User: An aspartate sits on a helix of the target, close to an arginine in a loop and to several hydrophobic side chains. Which protein is this, and what is the binder?

Expert: The target is a bacterial thiamine-phosphate synthase, and the binder is a helical minibinder of 65 residues. Every structure and every shift in binding here comes from computation, not measurement.

Target: MKYEKQKVDYSLYLVTDRALSLGRSNLEVIKAAVSGGVTLVQLREKEASTQEFYREGLKIKDYLEAAHIPLIINDRIDIALALGADGVHLGQEDMPVDVARKILGPHKIIGASAFTRDGAVAAESMGADYLGLSPIFVTTTKPELAAEIGIQGISSLKRAVKIPIVGIGSMNQSNAYEAVKMGLDGVAVVSAICSQEDPKAAAQALKEEVLRAKKKLR

Starting binder: SLAERLRERFSPKELEAIAEAYGRSPGKKRMSPEEFGENLRSLLEAGVSAEEIIDFVERIKEAIQ

Structure prediction before any mutation:
Amino acid sequence: MKYEKQKVDYSLYLVTDRALSLGRSNLEVIKAAVSGGVTLVQLREKEASTQEFYREGLKIKDYLEAAHIPLIINDRIDIALALGADGVHLGQEDMPVDVARKILGPHKIIGASAFTRDGAVAAESMGADYLGLSPIFVTTTKPELAAEIGIQGISSLKRAVKIPIVGIGSMNQSNAYEAVKMGLDGVAVVSAICSQEDPKAAAQALKEEVLRAKKKLR
Amino acid sequence: SLAERLRERFSPKELEAIAEAYGRSPGKKRMSPEEFGENLRSLLEAGVSAEEIIDFVERIKEAIQ
């Protein structure tokens, strides 16, 4: 099923990690998290074979289509195309955004990681539909970039680009509200859902914080 | 075979360029044509049609021209 990419809800973005899932499959975690209010899912597999990744992706895609949740594939454009996934997320060492746009066409979602203001602007101009930033990591470990792309730089960056910005990296209940209040369109989480005994409840709590922050911005 | 169909449609030089464009993956190595081919074969074994795989390879070729 095709999504209108302009209408994607980035509020609570689950990124899977099999090793951090307490022995559960990604599909088990995804089902619980979607029941709790996840709005977007990225399937990320670091150790699976191509065959294993594709077969897992088929099951996850079937579930997410029925739930009306977009499926994003990390890195593997070939698998995203083979699955008919809704899009991809690309890091700095992955295929350039403009090349990926040509391969995927105008309707697929392309997310891009950004590590500088100029990189964020460039990714948008190359055809990215959303940006992933690591404002918690930058604020605590890279003081030279904190004003630019850390927590305190989010509002300025939102004025520099028009596409949605999600925060990733150590995002959790203790920092999601502040990050979204500063202007993030959503939060991407891994262990804050995947590593919880009750991923549904964890997703509910995170979603509530994000929505509370978005109400303050109105 | 998938390998024969690819060699009929693409020159060795084209396949090398396609593999390099695709293979900018984490871990710093450019993907060899052999690694790229193995990746595509794994998709075929998983149930992806040869036609879909060839279309993907064609899309990369067109995107890097």
């Amino acid at each position: 099923m095709k999504y209108e990419k302009q209408k994607v809800d980035y509020s609570l973005y689950l990124v899977t990690d099999r090793a951090l899932s307490l022995g559960r499959s990604n599909l088990e975690v995804i089902k619980a998290a979607v029941s709790g209010g996840v709005t977007l899912v990225q399937l990320r597999e670091k150790e699976a074979s191509t065959q294993e990744f594709y077969r897992e992706g088929l099951k996850i895609k079937d579930y997410l289509e029925a739930a009306h949740i977009p499926l994003i594939i990390n890195d593997r454009i070939d698998i995203a195309l083979a699955l008919g996934a809704d899009g991809v997320h690309l890091g700095q060492e992955d295929m350039p955004v403009d090349v990926a746009r040509k391969i995927l066409g105008p309707h697929k979602i392309i997310g891009a990681s950004a590590f500088t203001r100029d990189g964020a602007v460039a990714a948008e101009s190359m055809g990215a539909d959303y940006l992933g930033l690591s404002p918690i990591f930058v604020t605590t470990t890279k003081p030279e970039l904190a004003a630019e792309i850390g927590i305190q730089g989010i509002s300025s960056l939102k004025r520099a680009v028009k596409i949605p910005i999600v925060g990733i990296g150590s995002m959790n209940q203790s920092n999601a509200y502040e990050a979204v209040k500063m202007g993030l369109d959503g939060v991407a989480v891994v262990s804050a859902i995947c590593s919880q005994e009750d991923p549904k409840a964890a997703a509910q709590a995170l979603k509530e914080e994000v929505l509370r922050a978005k109400k303050k911005l109105r | 075979s998938l390998a024969e169909r690819l060699r009929e449609r693409f020159s060795p030089k084209e396949l090398e360029a396609i593999a390099e464009a695709y293979g900018r993956s984490p871990g710093k190595k450019r993907m060899s044509p052999e690694e790229f081919g193995e990746n595509l074969r794994s998709l075929l074994e998983a149930g992806v049609s040869a036609e879909e795989i060839i279309d993907f390879v064609e899309r990369i070729k067109e995107a890097i021209q």

The aspartate is the target's D78 and the arginine its R76.

User: Consider E to R at position 20, P to Q at 26 and N to F at 39 of the binder. Does this raise, lower or preserve binding?

Expert: It lowers predicted binding sharply, leaving no reliable bound structure. In the starting binder's helix 2, E20 has no lasting contact and P26 grazes the target's E93 and D94. N39, in helix 3, hydrogen-bonds to the target's T50. Phenylalanine cannot make that bond, which may matter, but the three changes cannot be separated here.

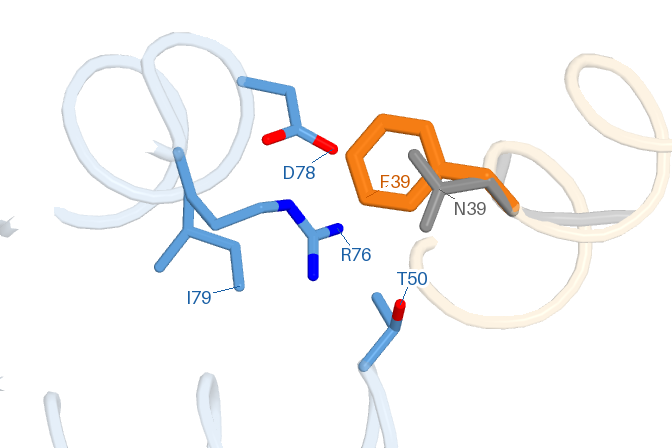
N to F at position 39, laid onto the earlier complex near T50, R76, D78 and I79, with the old side chain gray, the new one orange and target residues blue. Dashes in these pictures mark polar contacts in a single prediction; the text follows the consensus of the predictions, so the two can differ.

User: Could A to P at position 46 cost the binder some of its grip?

Expert: Yes, the predicted grip loosens greatly, and the binder has no dependable placement. A46, in helix 3, rests against the target's Q51 and Y54. Proline lacks a backbone NH and probably distorts the helix where it meets the target.

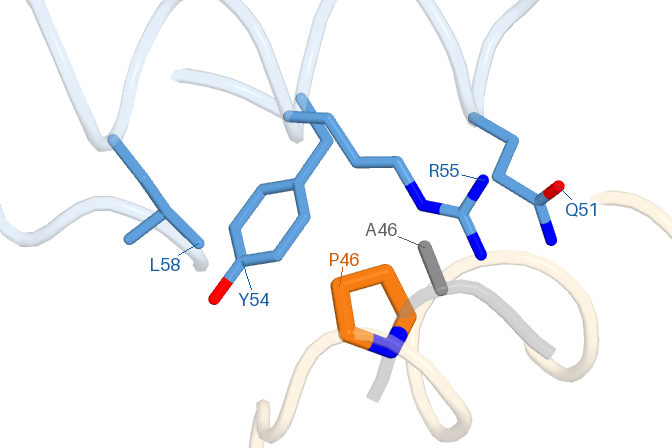
A to P at position 46, beside the target's Q51, Y54, R55 and L58.

User: Say whether A to Y at position 63 raises binding.

Expert: It doesn't; predicted binding falls steeply, with no trustworthy complex. A63, in helix 4, lies against the target's K102 and I103. A spot that suits a methyl group may have no room for an aromatic ring.

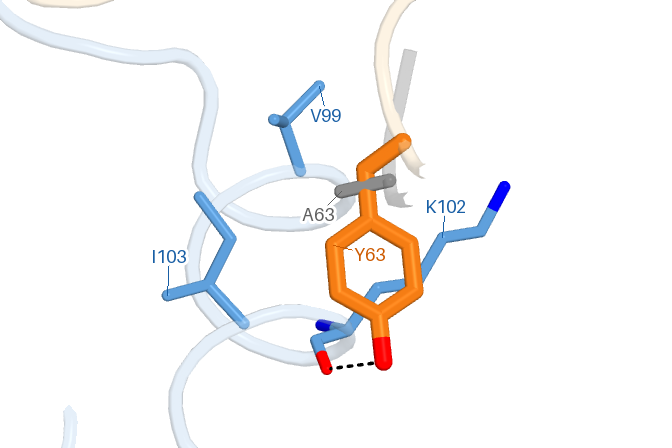
A to Y at position 63, with the target's V99, K102 and I103.

User: Is P to F at position 26 likely to be harmful to binding?

Expert: No, it is predicted to be beneficial. Where proline only brushed the target's E93 and D94, phenylalanine lies against its R76. Aromatic rings pair well with arginine's flat, charged end, which may explain the gain. The binder's R24 also gains contact with the target's M95, though the binder's Y22 loses a hydrogen bond to R76. This variant becomes the current lead.

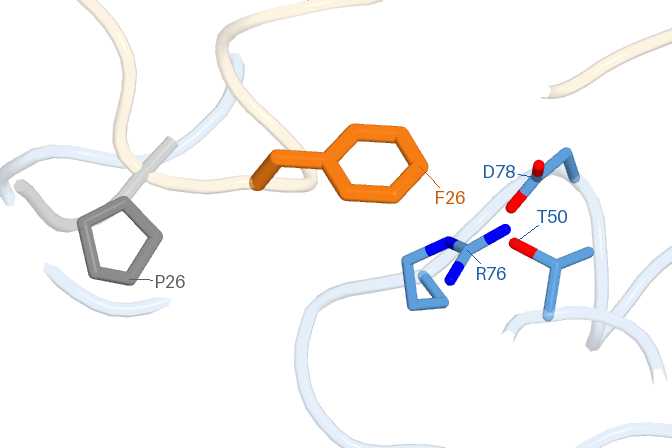
P to F at position 26, with the old binder laid onto the new complex near the target's T50, R76 and D78.

User: Consider F to Q at position 26, L to K at 43 and I to V at 60. Which way does binding go?

Expert: Far down in the prediction, with no convincing bound arrangement. The ring against the target's R76 is gone. L43, in helix 3, had fitted against the target's T50 and D78, and lysine may be costly to bury there even beside an acid. I60, in helix 4, had only skimmed the target's I103. No single change can be blamed.

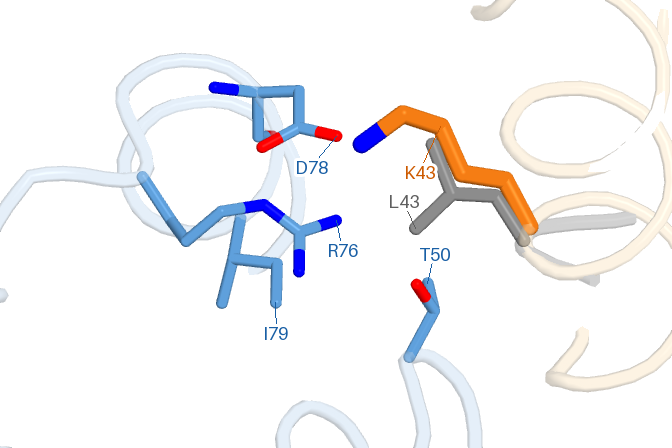
L to K at position 43, laid onto the earlier complex near the target's T50, R76, D78 and I79.

User: Could L to T at position 43, E to T at 45 and R to F at 59 weaken the hold?

Expert: Yes, the computed hold is much weaker, and no binding mode is well supported. Threonine offers less surface than L43 to the target's T50 and D78. E45, also in helix 3, had hydrogen-bonded to the target's Q51 and, through its backbone, to R55. R59, in helix 4, had lain against the target's I103 and bonded to its backbone, a bond a phenyl ring cannot make. Any of these could contribute.

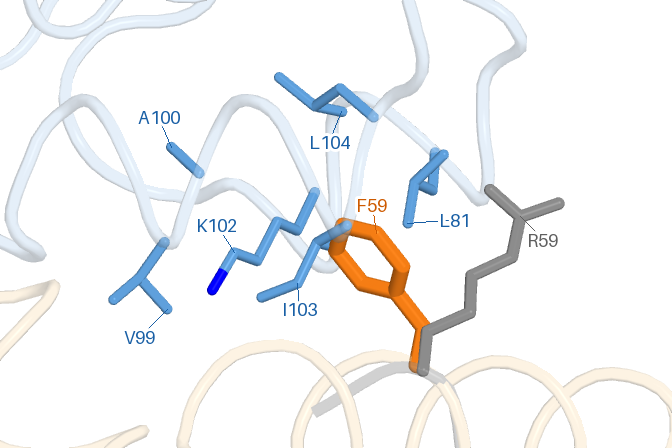
R to F at position 59, laid onto the earlier complex among the target's L81, V99, A100, K102, I103 and L104.

User: Say whether A to P at position 21, R to E at 24 and I to V at 60 raise binding.

Expert: They don't; they lower predicted binding. In helix 2, proline grazes the target's M95 just as alanine did. R24 had rested on the target's D94 and M95, whereas glutamate only skims them and E93. V60 actually sits more snugly on the target's I103. An acid facing an acidic loop is a plausible cause, as is proline in a helix, but neither is isolated.

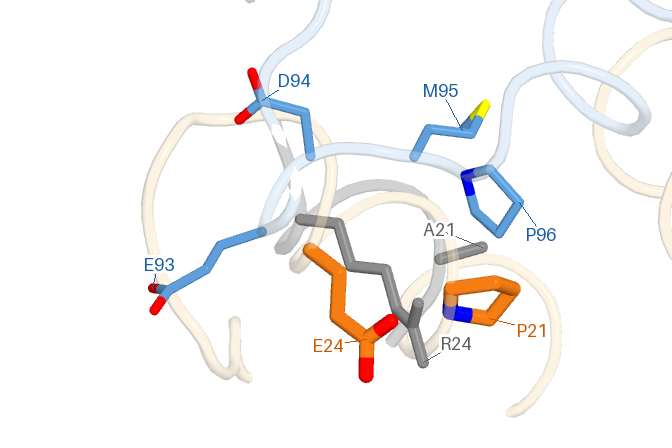
R to E at position 24 and A to P at 21, beside the target's E93, D94, M95 and P96.

User: Is E to R at position 20, by itself, likely to hurt binding?

Expert: No, it is expected to help, and it joins the current lead. Neither side chain at this helix 2 position keeps contact with the target, so contacts don't explain the gain. Longer-range attraction to the site's acidic residues is one possibility.

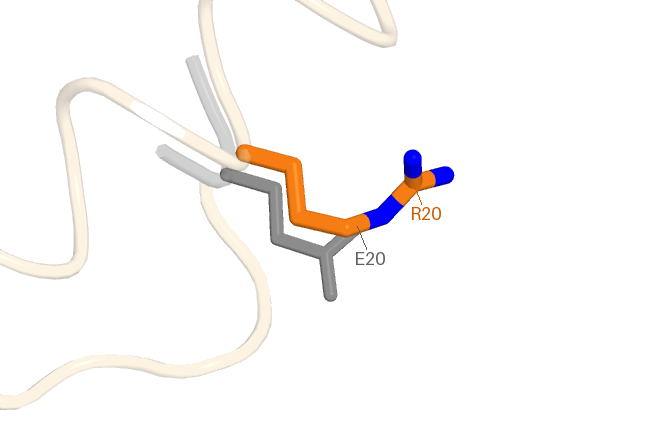
E to R at position 20, with no target residue close enough to draw.

User: Consider Y to N at position 22, S to Y at 42 and V to L at 48. Is binding raised, lowered or preserved?

Expert: It is lowered greatly in the prediction, and the binder's placement becomes uncertain. Y22, in helix 2, had both leaned on and hydrogen-bonded to the target's D78, and asparagine may be too short for that. S42, in helix 3, had met the target's T50, and V48, in a loop, its Y54 and A82. Both grow and could crowd the interface, though the individual effects are unknown.

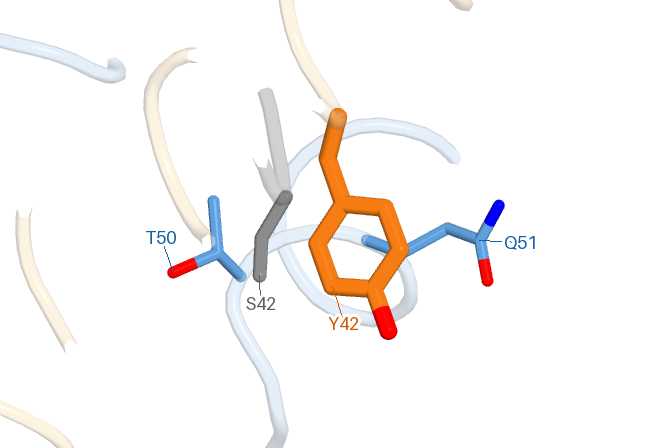
S to Y at position 42, near the target's T50 and Q51.

User: Could A to I at position 21 cost the binder some grip?

Expert: No, the predicted grip tightens. Alanine hardly reached the target's M95, while isoleucine settles against it, a natural hydrophobic pairing. Nearby, the binder's R24 gains a hydrogen bond to the backbone of the target's E93 and contact with D94, and the binder's S25 bonds to the backbone of the target's D75. The larger side chain may help seat this whole stretch. The current lead keeps it.

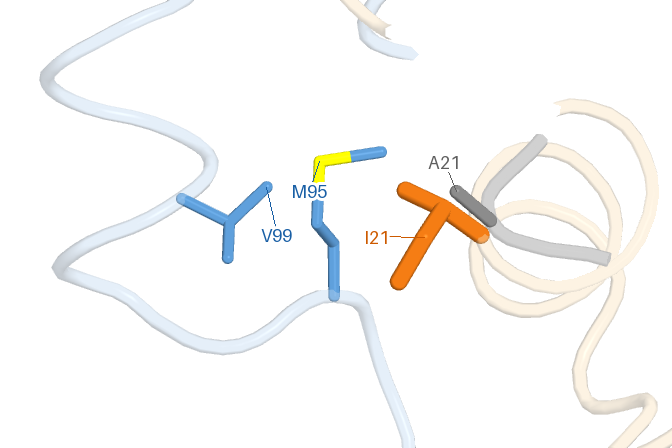
A to I at position 21, with the target's M95 and V99.

User: Say whether K to R at position 13 raises binding.

Expert: It doesn't; predicted binding is about flat. This helix 2 position keeps its charge and has no persistent target contact with either residue. The current lead stays as it is.

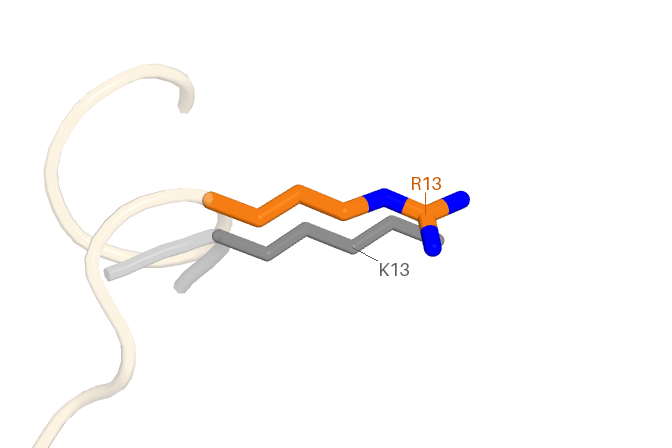
K to R at position 13, with no target residue within drawing range.

User: Are Y to R at position 22, R to E at 24 and S to H at 42 likely to be harmful?

Expert: Yes, they are predicted to be very harmful, and no credible complex emerges. The binder gives up the tyrosine on the target's D78 and the arginine that bonds to the backbone of its E93 and D94. Histidine also adds bulk beside the target's T50. All three could play a part.

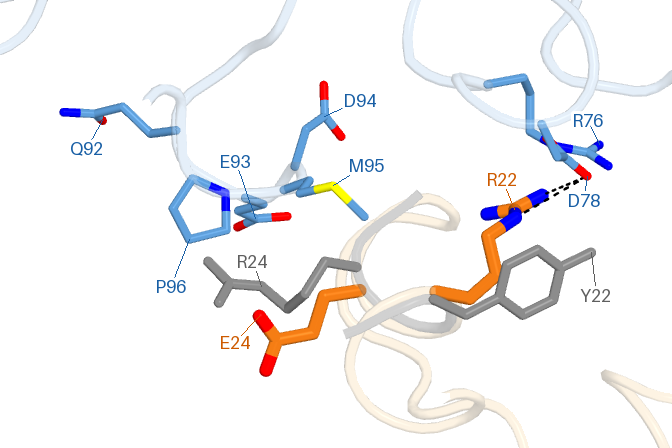
Y to R at position 22 and R to E at 24, with the target's R76, D78 and Q92 through P96.

User: Consider Y to K at position 22 alone. What happens to binding?

Expert: Predicted binding drops a long way. Lysine might seem a good partner for the target's D78, but it leaves that residue and only brushes E93, D94 and M95. The binder's N39 gains hydrogen bonds to the target's T50, R76 and D78, while the binder's R24 loses its backbone bonds and its contact with M95. Tyrosine's rigid ring and hydroxyl seem to provide a fit that positive charge cannot replace.

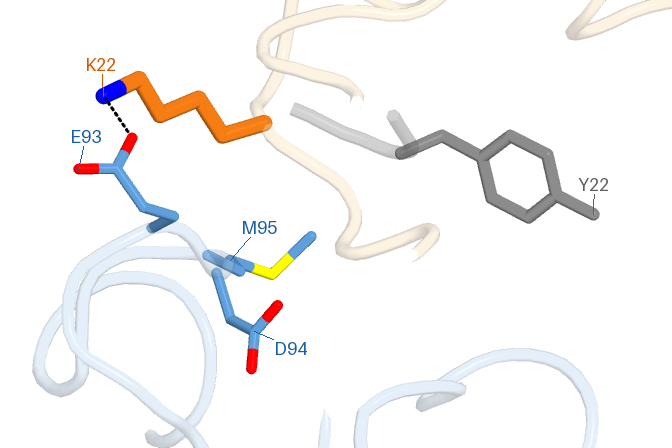
Y to K at position 22, with the old binder laid onto the new complex near the target's E93, D94 and M95.

User: Could F to E at position 26 loosen the grip?

Expert: Yes, the modelled grip loosens greatly. Glutamate still lies against the target's R76 and even forms a salt bridge with it, but it also comes close to the negatively charged D78. The binder's R24 loses its backbone bonds to the target's E93 and D94 as well. Repulsion and the missing ring probably outweigh the salt bridge.

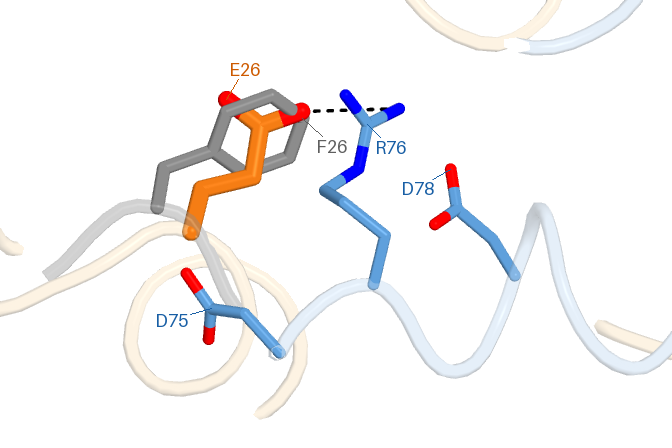
F to E at position 26, near the target's D75, R76 and D78.

User: Say whether K to R at position 13, E to R at 38 and E to R at 62 raise binding.

Expert: They do, according to the prediction, and all three carry forward. They sit in helices 2, 3 and 4, and none holds a target contact before or after, so contacts offer no explanation. The change at 13 was neutral alone, which points to the other two or the combination, perhaps through a more positive overall charge.

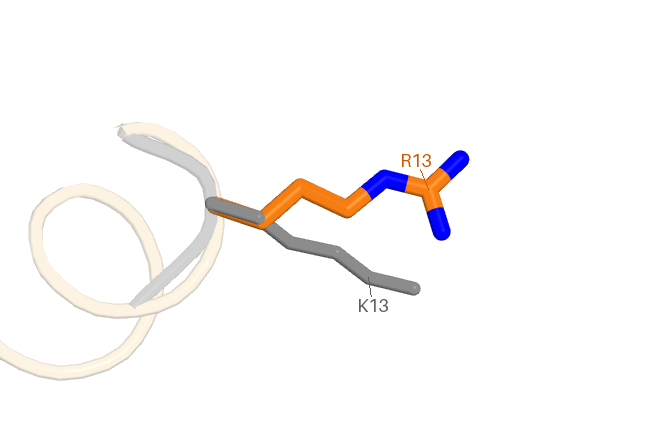
K to R at position 13, with no target residue near enough to show.

User: Which design is best overall?

Expert: That last variant, which is predicted to bind far better than the start, with a confidently modelled interface. It carries F26, I21 and new arginines at 13, 20, 38 and 62.

Final binder: SLAERLRERFSPRELEAIARIYGRSFGKKRMSPEEFGRNLRSLLEAGVSAEEIIDFVERIKRAIQ

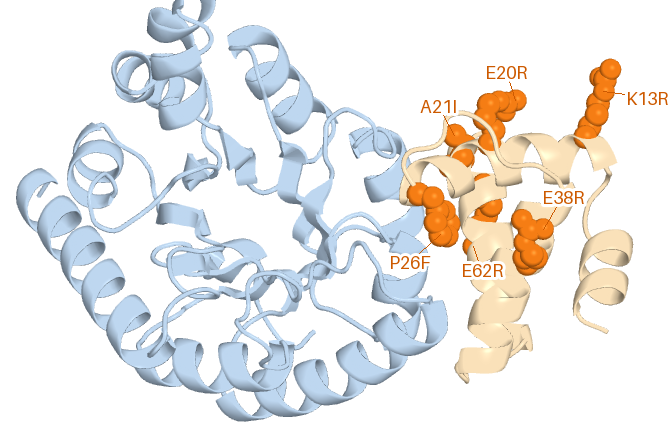
The final complex, with the target pale blue, the binder pale orange and side chains that differ from the start as orange spheres.

User: What does this target want from a binder?

Expert: The predictions favor tyrosine at binder position 22 against the target's D78, phenylalanine at 26 against R76, and a larger hydrophobic residue such as isoleucine at 21 against M95. Alanine suits 46, against the target's Q51 and Y54, and 63, against K102.

The modelled interface also uses the binder's R24 and S25 for bonds to the target's loop backbones, S42 and L43 against T50, E45 at R55, V48 against Y54 and A82, and F56, R59 and I60 along the L81 and I103 surface. None of these was changed alone, so their individual needs are less certain. Away from the interface, replacing glutamate with arginine is favored at the positions tried.

The predictions argue against proline at 46, a bulky ring at 63, lysine at 22 and an acid at 26, and more tentatively against an acid at 24. An opposite charge on the target is not enough reason to give up a well-seated aromatic ring.